Recognition of a DUF5615 protein by a nanobody

The target was a bacterial DUF5615 domain-containing protein, possibly a single domain of a longer chain. Its binding site comprised a helical surface and a neighbouring strand, together with nearby loops.

Target sequence: MKFLVDAQLPRNVALILQSAGYDTIHTKDLPNRNATTDEEINTISIQESRIVISKDSDFFDSFIISQQPYKLLQVTTGNIKNTELEAIFIKNLPQLIELFQQYSVIEMSRDTIIVHQ

Starting nanobody sequence: DVQLVESGGGLVQAGGSLRLSCAASGFTFSNEAMYWGRQAPGKGREWVSGISLSGSVAAYASSVKGRFTISRDNAKNTLYLQMNNLKPEDTALYYCARVPYEDGTIDLNWDNHWGQGTQVTVSS

The predicted pose of the binder on its target:
């Protein structure tokens, strides 16, 4: 199971996933870094079977319209401290891994996880 | 009615081991992730560990990683915490909590869904 973490999320989210044994890249590791386009992210996601993790609702829209990215974790936690966001990922990683074996679009807020499809 | 009953706590010397159990009833145990939490005297509640509904994926707080192992037996509706190399700072009331799942939604406010707890006291 592989991941691609969008630039709006801290690099430590990618490190948490890597430490758990999952092949994970952050958009800052890509040639265009913060200028990496949504289309480029979707292309990498499809080609490498990477679950995209993003706060940007545009990925949800592109999944509905064009079945891209490969899979999506939509983060709707709002503006919280990086340490609080990291704790949410650590606590919920077991559930997220198991859900992504069956589902393609999952939303995670501070208080809930919602399975869209 | 939902019940979570923790056991296996006690007094142990630093460096020792304990195994906690949580007996669950009144819900479909195998459909929900489970957590262990603890509360030391005069401190807030601390998340310790979590496990997926199948038991295939586990996560730990940095303070216990490498020393504690969470597991579950879905046939027995029982959650476990193996605690090794215990330290005085591990002294706390330990309790299990369910992570409810209903109609495609998982409730992450775990601190409203916990048992009575079992006391662990680690002497130096």
């Amino acid at each position: 199971m592989k991941f691609l973490v969008d630039a709006q999320l801290p690099r430590n989210v990618a490190l948490i996933l890597q430490s758990a044994g999952y092949d994970t890249i952050h958009t800052k590791d890509l040639p265009n870094r913060n200028a990496t386009t949504d289309e480029e992210i979707n292309t990498i996601s499809i080609q490498e079977s990477r679950i995209v993790i993003s706060k940007d609702s545009d990925f949800f829209d592109s999944f509905i319209i064009s079945q891209q990215p490969y899979k999506l974790l939509q983060v709707t936690t709002g503006n919280i401290k990086n340490t609080e966001l990291e704790a949410i990922f650590i606590k919920n990683l077991p559930q997220l891994i198991e859900l992504f074996q069956q589902y393609s679009v999952i939303e995670m807020s501070r208080d809930t996880i919602i399975v869209h499809q | 009615d939902v019940q979570l009953v923790e056991s296996g706590g006690g007094l142990v010397q630093a460096g020792g081991s304990l195994r906690l159990s949580c007996a669950a009833s009144g819900f479909t145990f195998s459909n929900e992730a489970m957590y262990w939490g603890r509360q030391a005297p005069g401190k807030g509640r601390e998340w310790v560990s979590g496990i997926s509904l199948s038991g295939s994926v586990a996560a730990y707080a940095s303070s216990v990683k490498g020393r504690f192992t969470i597991s579950r037996d879905n046939a027995k509706n029982t959650l476990y915490l193996q605690m090794n190399n215990l330290k005085p700072e591990d002294t706390a009331l330990y309790y299990c909590a369910r992570v409810p799942y209903e109609d495609g939604t998982i409730d992450l406010n775990w601190d409203n869904h916990w048992g009575q707890g079992t006391q662990v006291t680690v002497s130096s």

Residues are numbered sequentially along each chain, not by an antibody convention. All structures were computer models, and the effects on binding were predicted from them rather than measured.

In the starting model, the binder's CDR2 faced target Pro94, Ile97 and Glu98, and binder Ser52, Leu53 and Ser54 formed hydrogen bonds to the glutamate. CDR1 and framework Trp47 met the same helical surface, while CDR3 paired its backbone with target Asp111, Ile113 and Val115. Each mutant was made from, and compared with, the best design at that point, called the parent.

1. The S56R mutant was predicted to bind about as well as the parent. In CDR2, Ser56 had only grazed target Glu98, whereas arginine formed a salt bridge with it. The cost of desolvating and ordering a long charged side chain may have offset the attraction. The change was not kept.

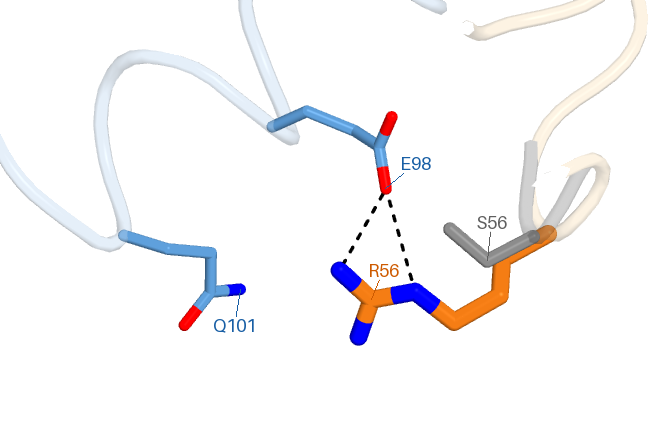
S56R beside target Glu98 and Gln101, with the old side chain in gray, the new one in orange and target residues in blue. These views use one predicted model apiece and draw its polar contacts as dashes; a bond that most other predictions lack is treated as absent in the text.

2. In the mutant carrying A58Y and W110A, the predicted interaction was greatly weakened. Ala58 in CDR2 had made marginal contact with target Pro94, as had Trp110 in CDR3 with target Lys91. The mutant could not be placed reliably on the target, and those light contacts did not explain so large a loss. The parent was retained.

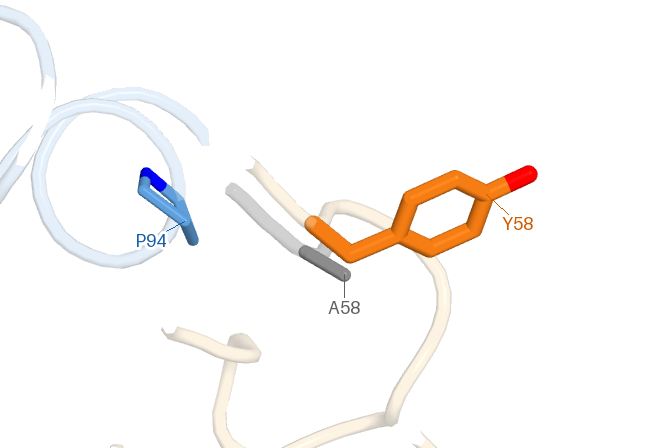
A58Y with target Pro94.

3. For S52H, the prediction was much worse binding. Ser52 in CDR2 had rested against target Pro94 and Glu98 while hydrogen-bonding to the latter. With histidine, no dependable binding geometry emerged, which suggested that a ring was too large for this space. Serine stayed.

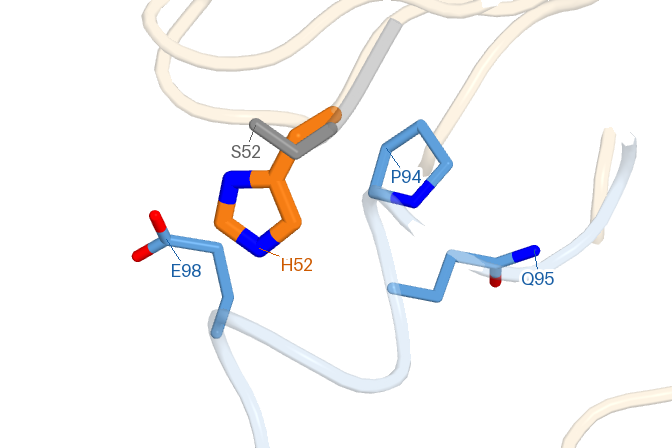
S52H with target Pro94, Gln95 and Glu98.

4. With S54I and A59K, the modelled complex weakened sharply. In CDR2, Ser54 had bonded to target Glu98 through its backbone and hydroxyl, and Ala59 had lain against target Ile90 and Pro94. Isoleucine lacked the hydroxyl, and lysine brought length and charge to a nonpolar contact. Either could have been responsible, but the mutant's placement was uncertain. Both changes were discarded.

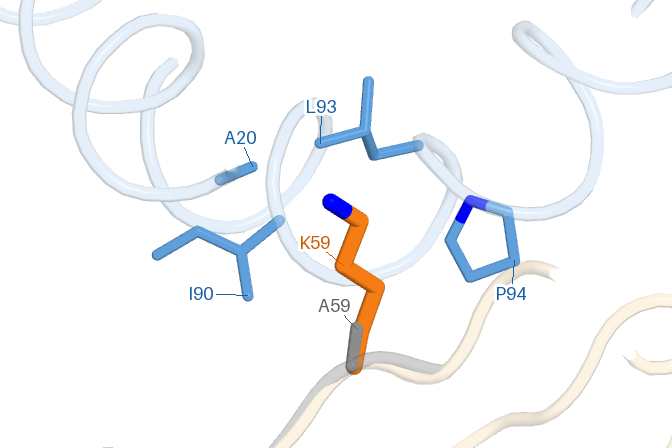
A59K, overlaid on the parent's pose, with target Ala20, Ile90, Leu93 and Pro94.

5. T105M left the computed stability of the complex essentially unchanged. Thr105 in CDR3 had touched target Thr112, and methionine kept that contact while extending to target Ile114. The added nonpolar contact brought no evident advantage, and threonine was retained.

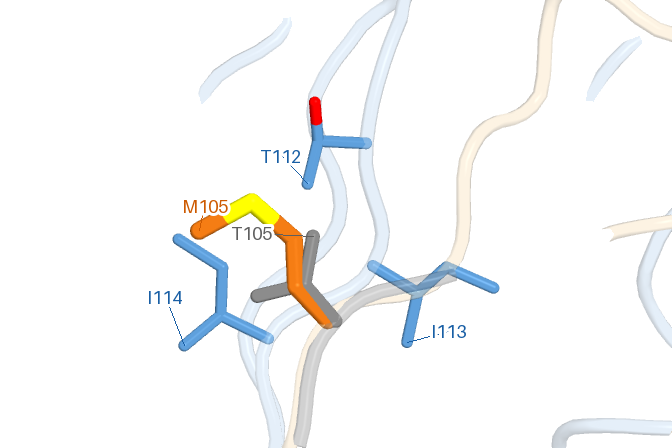
T105M with target Thr112, Ile113 and Ile114.

6. The L53W mutant was predicted to bind far more tightly than the parent. Leu53 in CDR2 had leaned on target Glu98 and bonded to it through the backbone. Tryptophan preserved these interactions and also reached target Leu99, while binder Ser56 gained a hydrogen bond to Glu98. The broad indole probably covered more of the helix's nonpolar surface. This mutant became the parent.

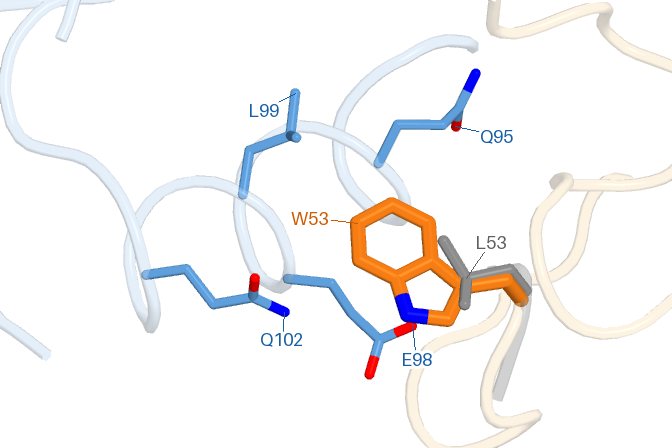
L53W with target Gln95, Glu98, Leu99 and Gln102.

7. In the mutant carrying Y101F and G104Y, the predicted interaction was strengthened. In CDR3, Tyr101 had only brushed target Leu99, Tyr103 and Val115, whereas phenylalanine settled against Leu99 and Val115. Binder Tyr104 kept the glycine's backbone hydrogen bond with target Val115 and added packing against that valine and target Tyr103. Both rings appeared to suit this hydrophobic patch, though their contributions were not separated. Both were carried forward.

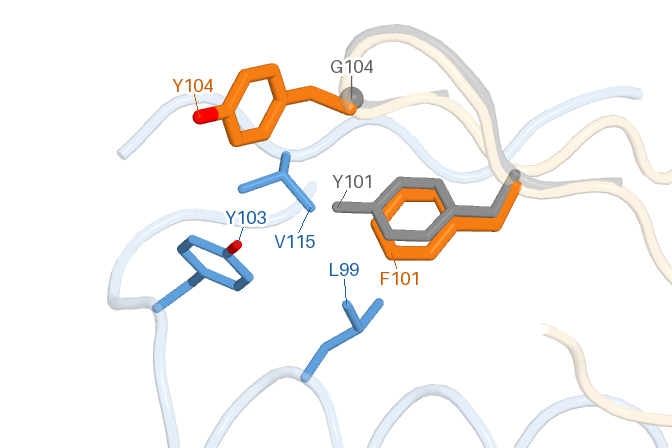
G104Y and Y101F with target Leu99, Tyr103 and Val115.

8. For S54R with T105S, much poorer binding was predicted. Arginine removed the CDR2 hydroxyl that had bonded to target Glu98, and serine removed a methyl group from the CDR3 residue lying on target Thr112. No reliable complex was obtained. Both mutants that replaced binder Ser54 had fared badly, hinting that it mattered, although each carried a second change. The parent stood.

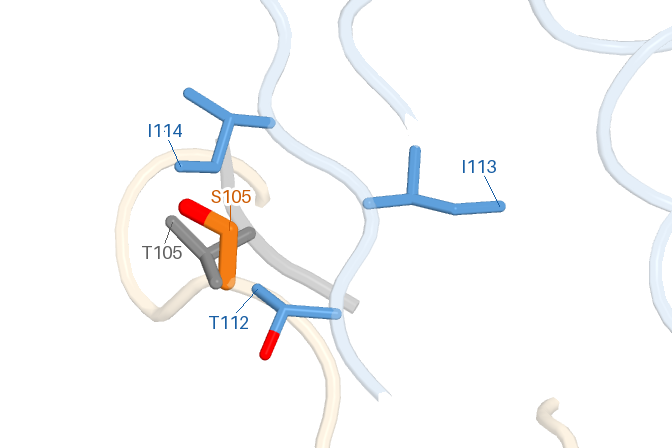
T105S with target Thr112, Ile113 and Ile114.

9. Owing to A33S, the modelled complex strengthened. This CDR1 residue sat against target Gln95 both before and after, while binder Trp53 lost its backbone hydrogen bond to target Glu98. A small hydroxyl group was a plausible neighbour for a glutamine amide, but the contacts in this model did not account for the gain. Ser33 was adopted.

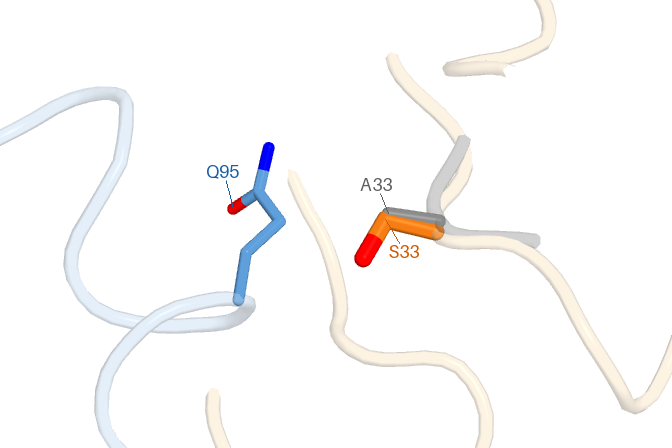
A33S with target Gln95.

10. W53M and V57W together were predicted to destabilize the complex severely. In the parent's CDR2, Trp53 had covered target Gln95, Glu98 and Leu99, and Val57 had fitted against target Pro94 and Ile97. The mutant had no well-defined binding mode. Loss of the flat ring at 53, crowding at 57, or both might have been the cause, and neither change was kept.

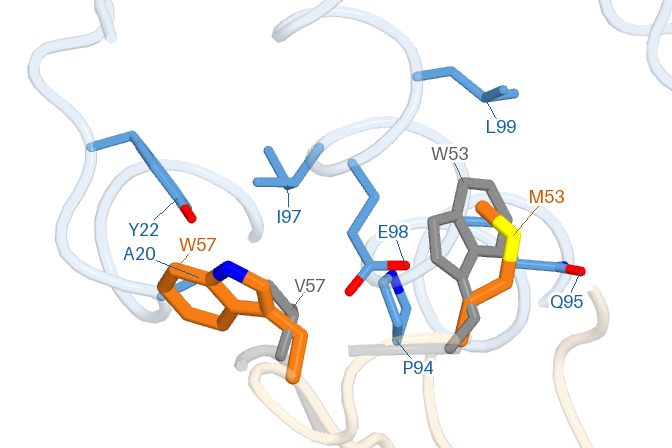
V57W and W53M with target residues including Pro94, Gln95, Ile97, Glu98 and Leu99.

11. The mutant with W53K and L108N was predicted to bind far more loosely than the parent. Leu108 in CDR3 had nestled among target Asn92, Asp111, Thr112 and Ile113, its backbone bonded to that of Asp111. The changes put polar side chains in place of both this leucine and the indole on the helix, presumably sacrificing buried nonpolar surface. The new contacts could not be established, and the mutant was set aside.

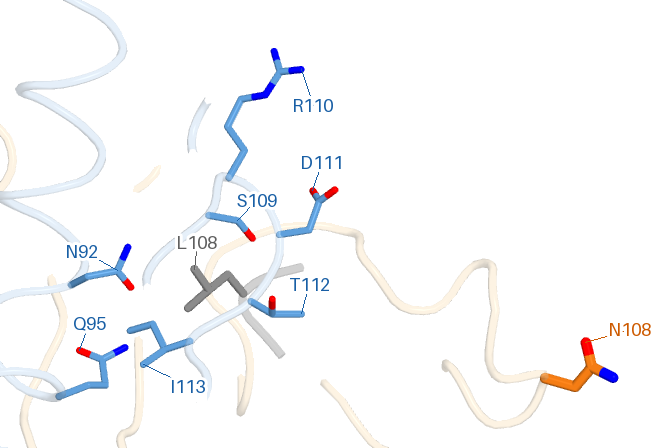
L108N, overlaid on the parent's pose, with target residues including Asn92, Asp111, Thr112 and Ile113.

12. In the mutant carrying S33T and I106Q, the computed interaction was much weaker. Binder Ser33 had contacted target Gln95, while Ile106 in CDR3 had spanned target Gln95 and Ile113 and paired with the latter's backbone. The mutant's orientation was uncertain. A polar amide may have been ill suited to the space between helix and strand, or threonine's extra methyl may have crowded Gln95. The parent was kept.

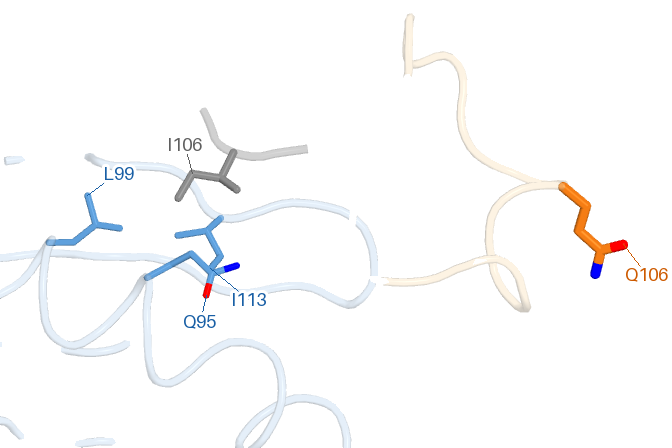
I106Q, overlaid on the parent's pose, with target Gln95, Leu99 and Ile113.

13. For Y35R with Y104R, the prediction was far worse binding. Tyr35 in CDR1 had lain against target Lys91, hydrogen-bonding to its backbone and to target Gln95, and binder Tyr104 had covered target Tyr103 and Val115. No trustworthy arrangement was found with the arginines. Positive charge beside a lysine or over a hydrophobic patch could have been unfavorable, as could the loss of either ring. Both tyrosines stayed.

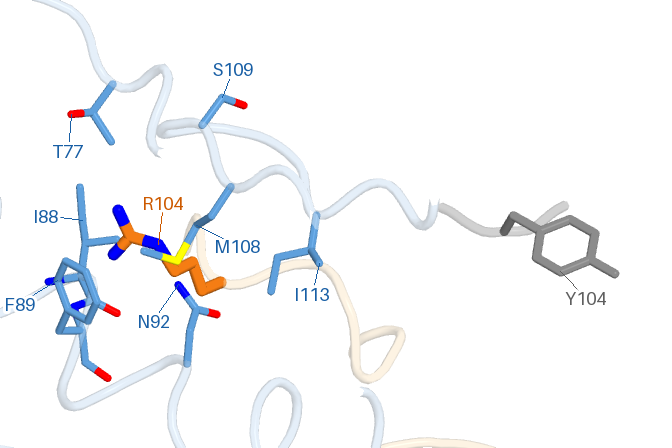
Y104R, overlaid on the parent's pose, with target residues including Ile88, Phe89, Asn92 and Ile113.

14. With G50L and L108W, the modelled complex weakened greatly. Gly50 in CDR2 had scarcely reached target Pro94, whereas binder Leu108 had fitted between target Asn92 and the segment from Asp111 to Ile113. Both changes added considerable bulk, so crowding was a reasonable inference, though there was no dependable model to show where. Neither was retained.

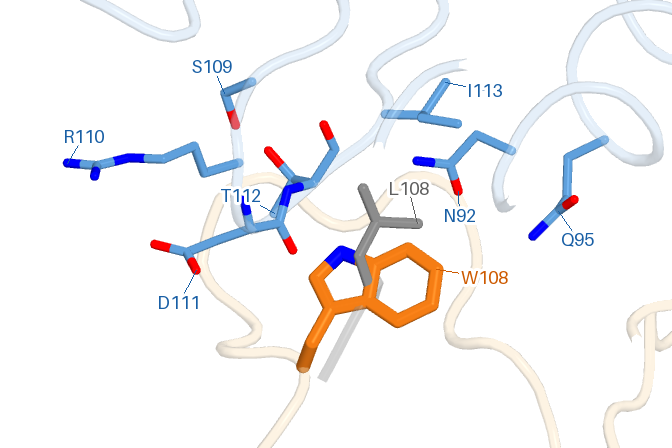
L108W, overlaid on the parent's pose, with target residues including Asn92, Asp111, Thr112 and Ile113.

15. W53R was predicted to destabilize the complex greatly. Arginine formed a salt bridge with target Glu98 and a hydrogen bond to target Gln102, but gave up the tryptophan's packing across target Gln95, Glu98 and Leu99. This single change isolated binder position 53 and suggested that broad aromatic coverage was worth more there than complementary charge. Tryptophan remained.

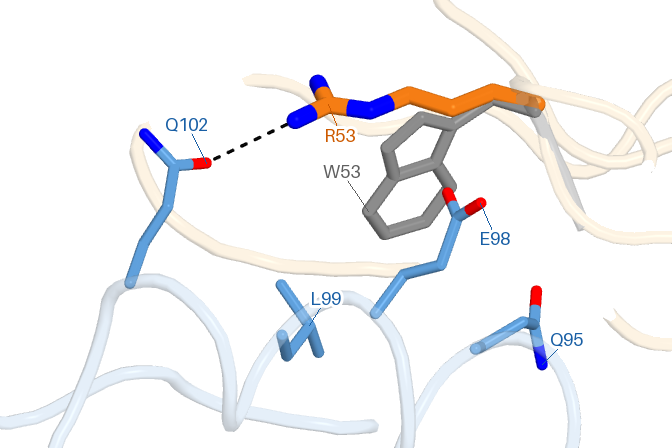
W53R with target Gln95, Glu98, Leu99 and Gln102.

16. The mutant with W53R and Y104N was expected to bind much more loosely than the parent. Binder Arg53 again traded packing for polar links to target Glu98 and Gln102, this time including a backbone hydrogen bond to Glu98. Binder Asn104 kept the backbone pairing and contact with target Val115 but lost target Tyr103. Since W53R alone had caused a large predicted loss, the asparagine's share was unclear. The mutant was dropped.

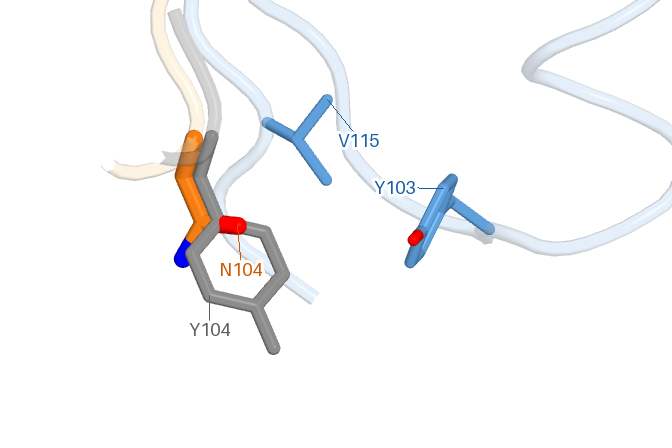
Y104N with target Tyr103 and Val115.

17. In the mutant carrying S52G and V57A, the predicted interaction was strengthened. In CDR2, Gly52 lost the serine's hydrogen bond to target Glu98 and only skimmed that residue and target Pro94. Ala57 still met target Pro94 and Ile97, as valine had, and binder Trp53 regained its backbone hydrogen bond to Glu98. Smaller residues may have let the loop settle more favorably, although neither change was tested alone. Both were kept.

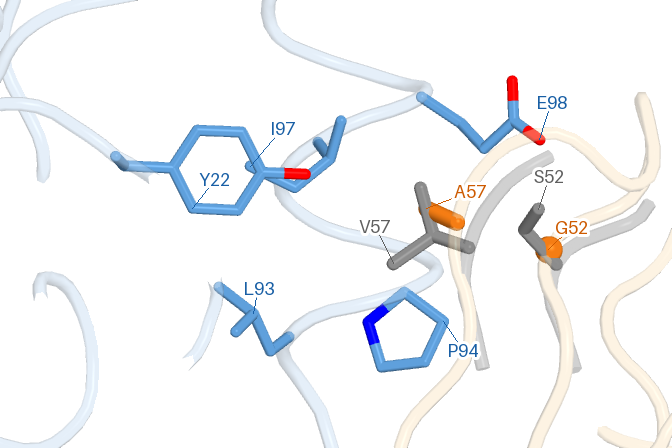
V57A and S52G with target Tyr22, Leu93, Pro94, Ile97 and Glu98.

This last mutant was the best design overall and was predicted to bind far better than the starting nanobody. It carried A33S, S52G, L53W, V57A, Y101F and G104Y.

Final nanobody sequence: DVQLVESGGGLVQAGGSLRLSCAASGFTFSNESMYWGRQAPGKGREWVSGIGWSGSAAAYASSVKGRFTISRDNAKNTLYLQMNNLKPEDTALYYCARVPFEDYTIDLNWDNHWGQGTQVTVSS

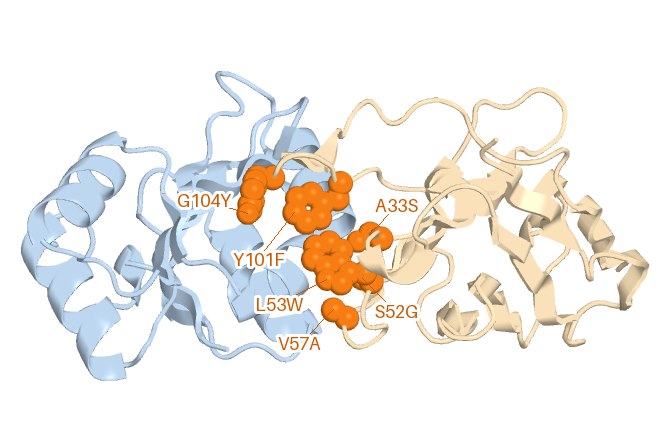
The whole final complex, with the target in pale blue, the binder in pale orange and the side chains that differ from the start as orange spheres.

On the target's helical surface, the predictions favored a broad aromatic residue at binder position 53, covering target Gln95, Glu98 and Leu99, with small residues around it. These were Gly52, Ala57 and Ala59 near target Pro94, and Ser54, which bonded to Glu98. In the final model, binder Ser33 and Tyr35 offered hydroxyl groups to target Gln95, and framework Trp47 lay over target Ile90 and Lys91.

Along the strand, the favored binder paired the backbone of residues 104, 106 and 108 with target Val115, Ile113 and Asp111, respectively. It had aliphatic side chains at 106 and 108, and aromatic rings at 101 and 104 over the patch formed by target Leu99, Tyr103 and Val115.

The clearest changes to avoid were histidine at binder position 52 and arginine at 53, despite the latter's salt bridge. Less certainly, because the changes came in pairs, the predictions also disfavored replacing Ser54, enlarging the small residues facing target Pro94, and exchanging the binder's aromatic or aliphatic contacts for polar or charged ones.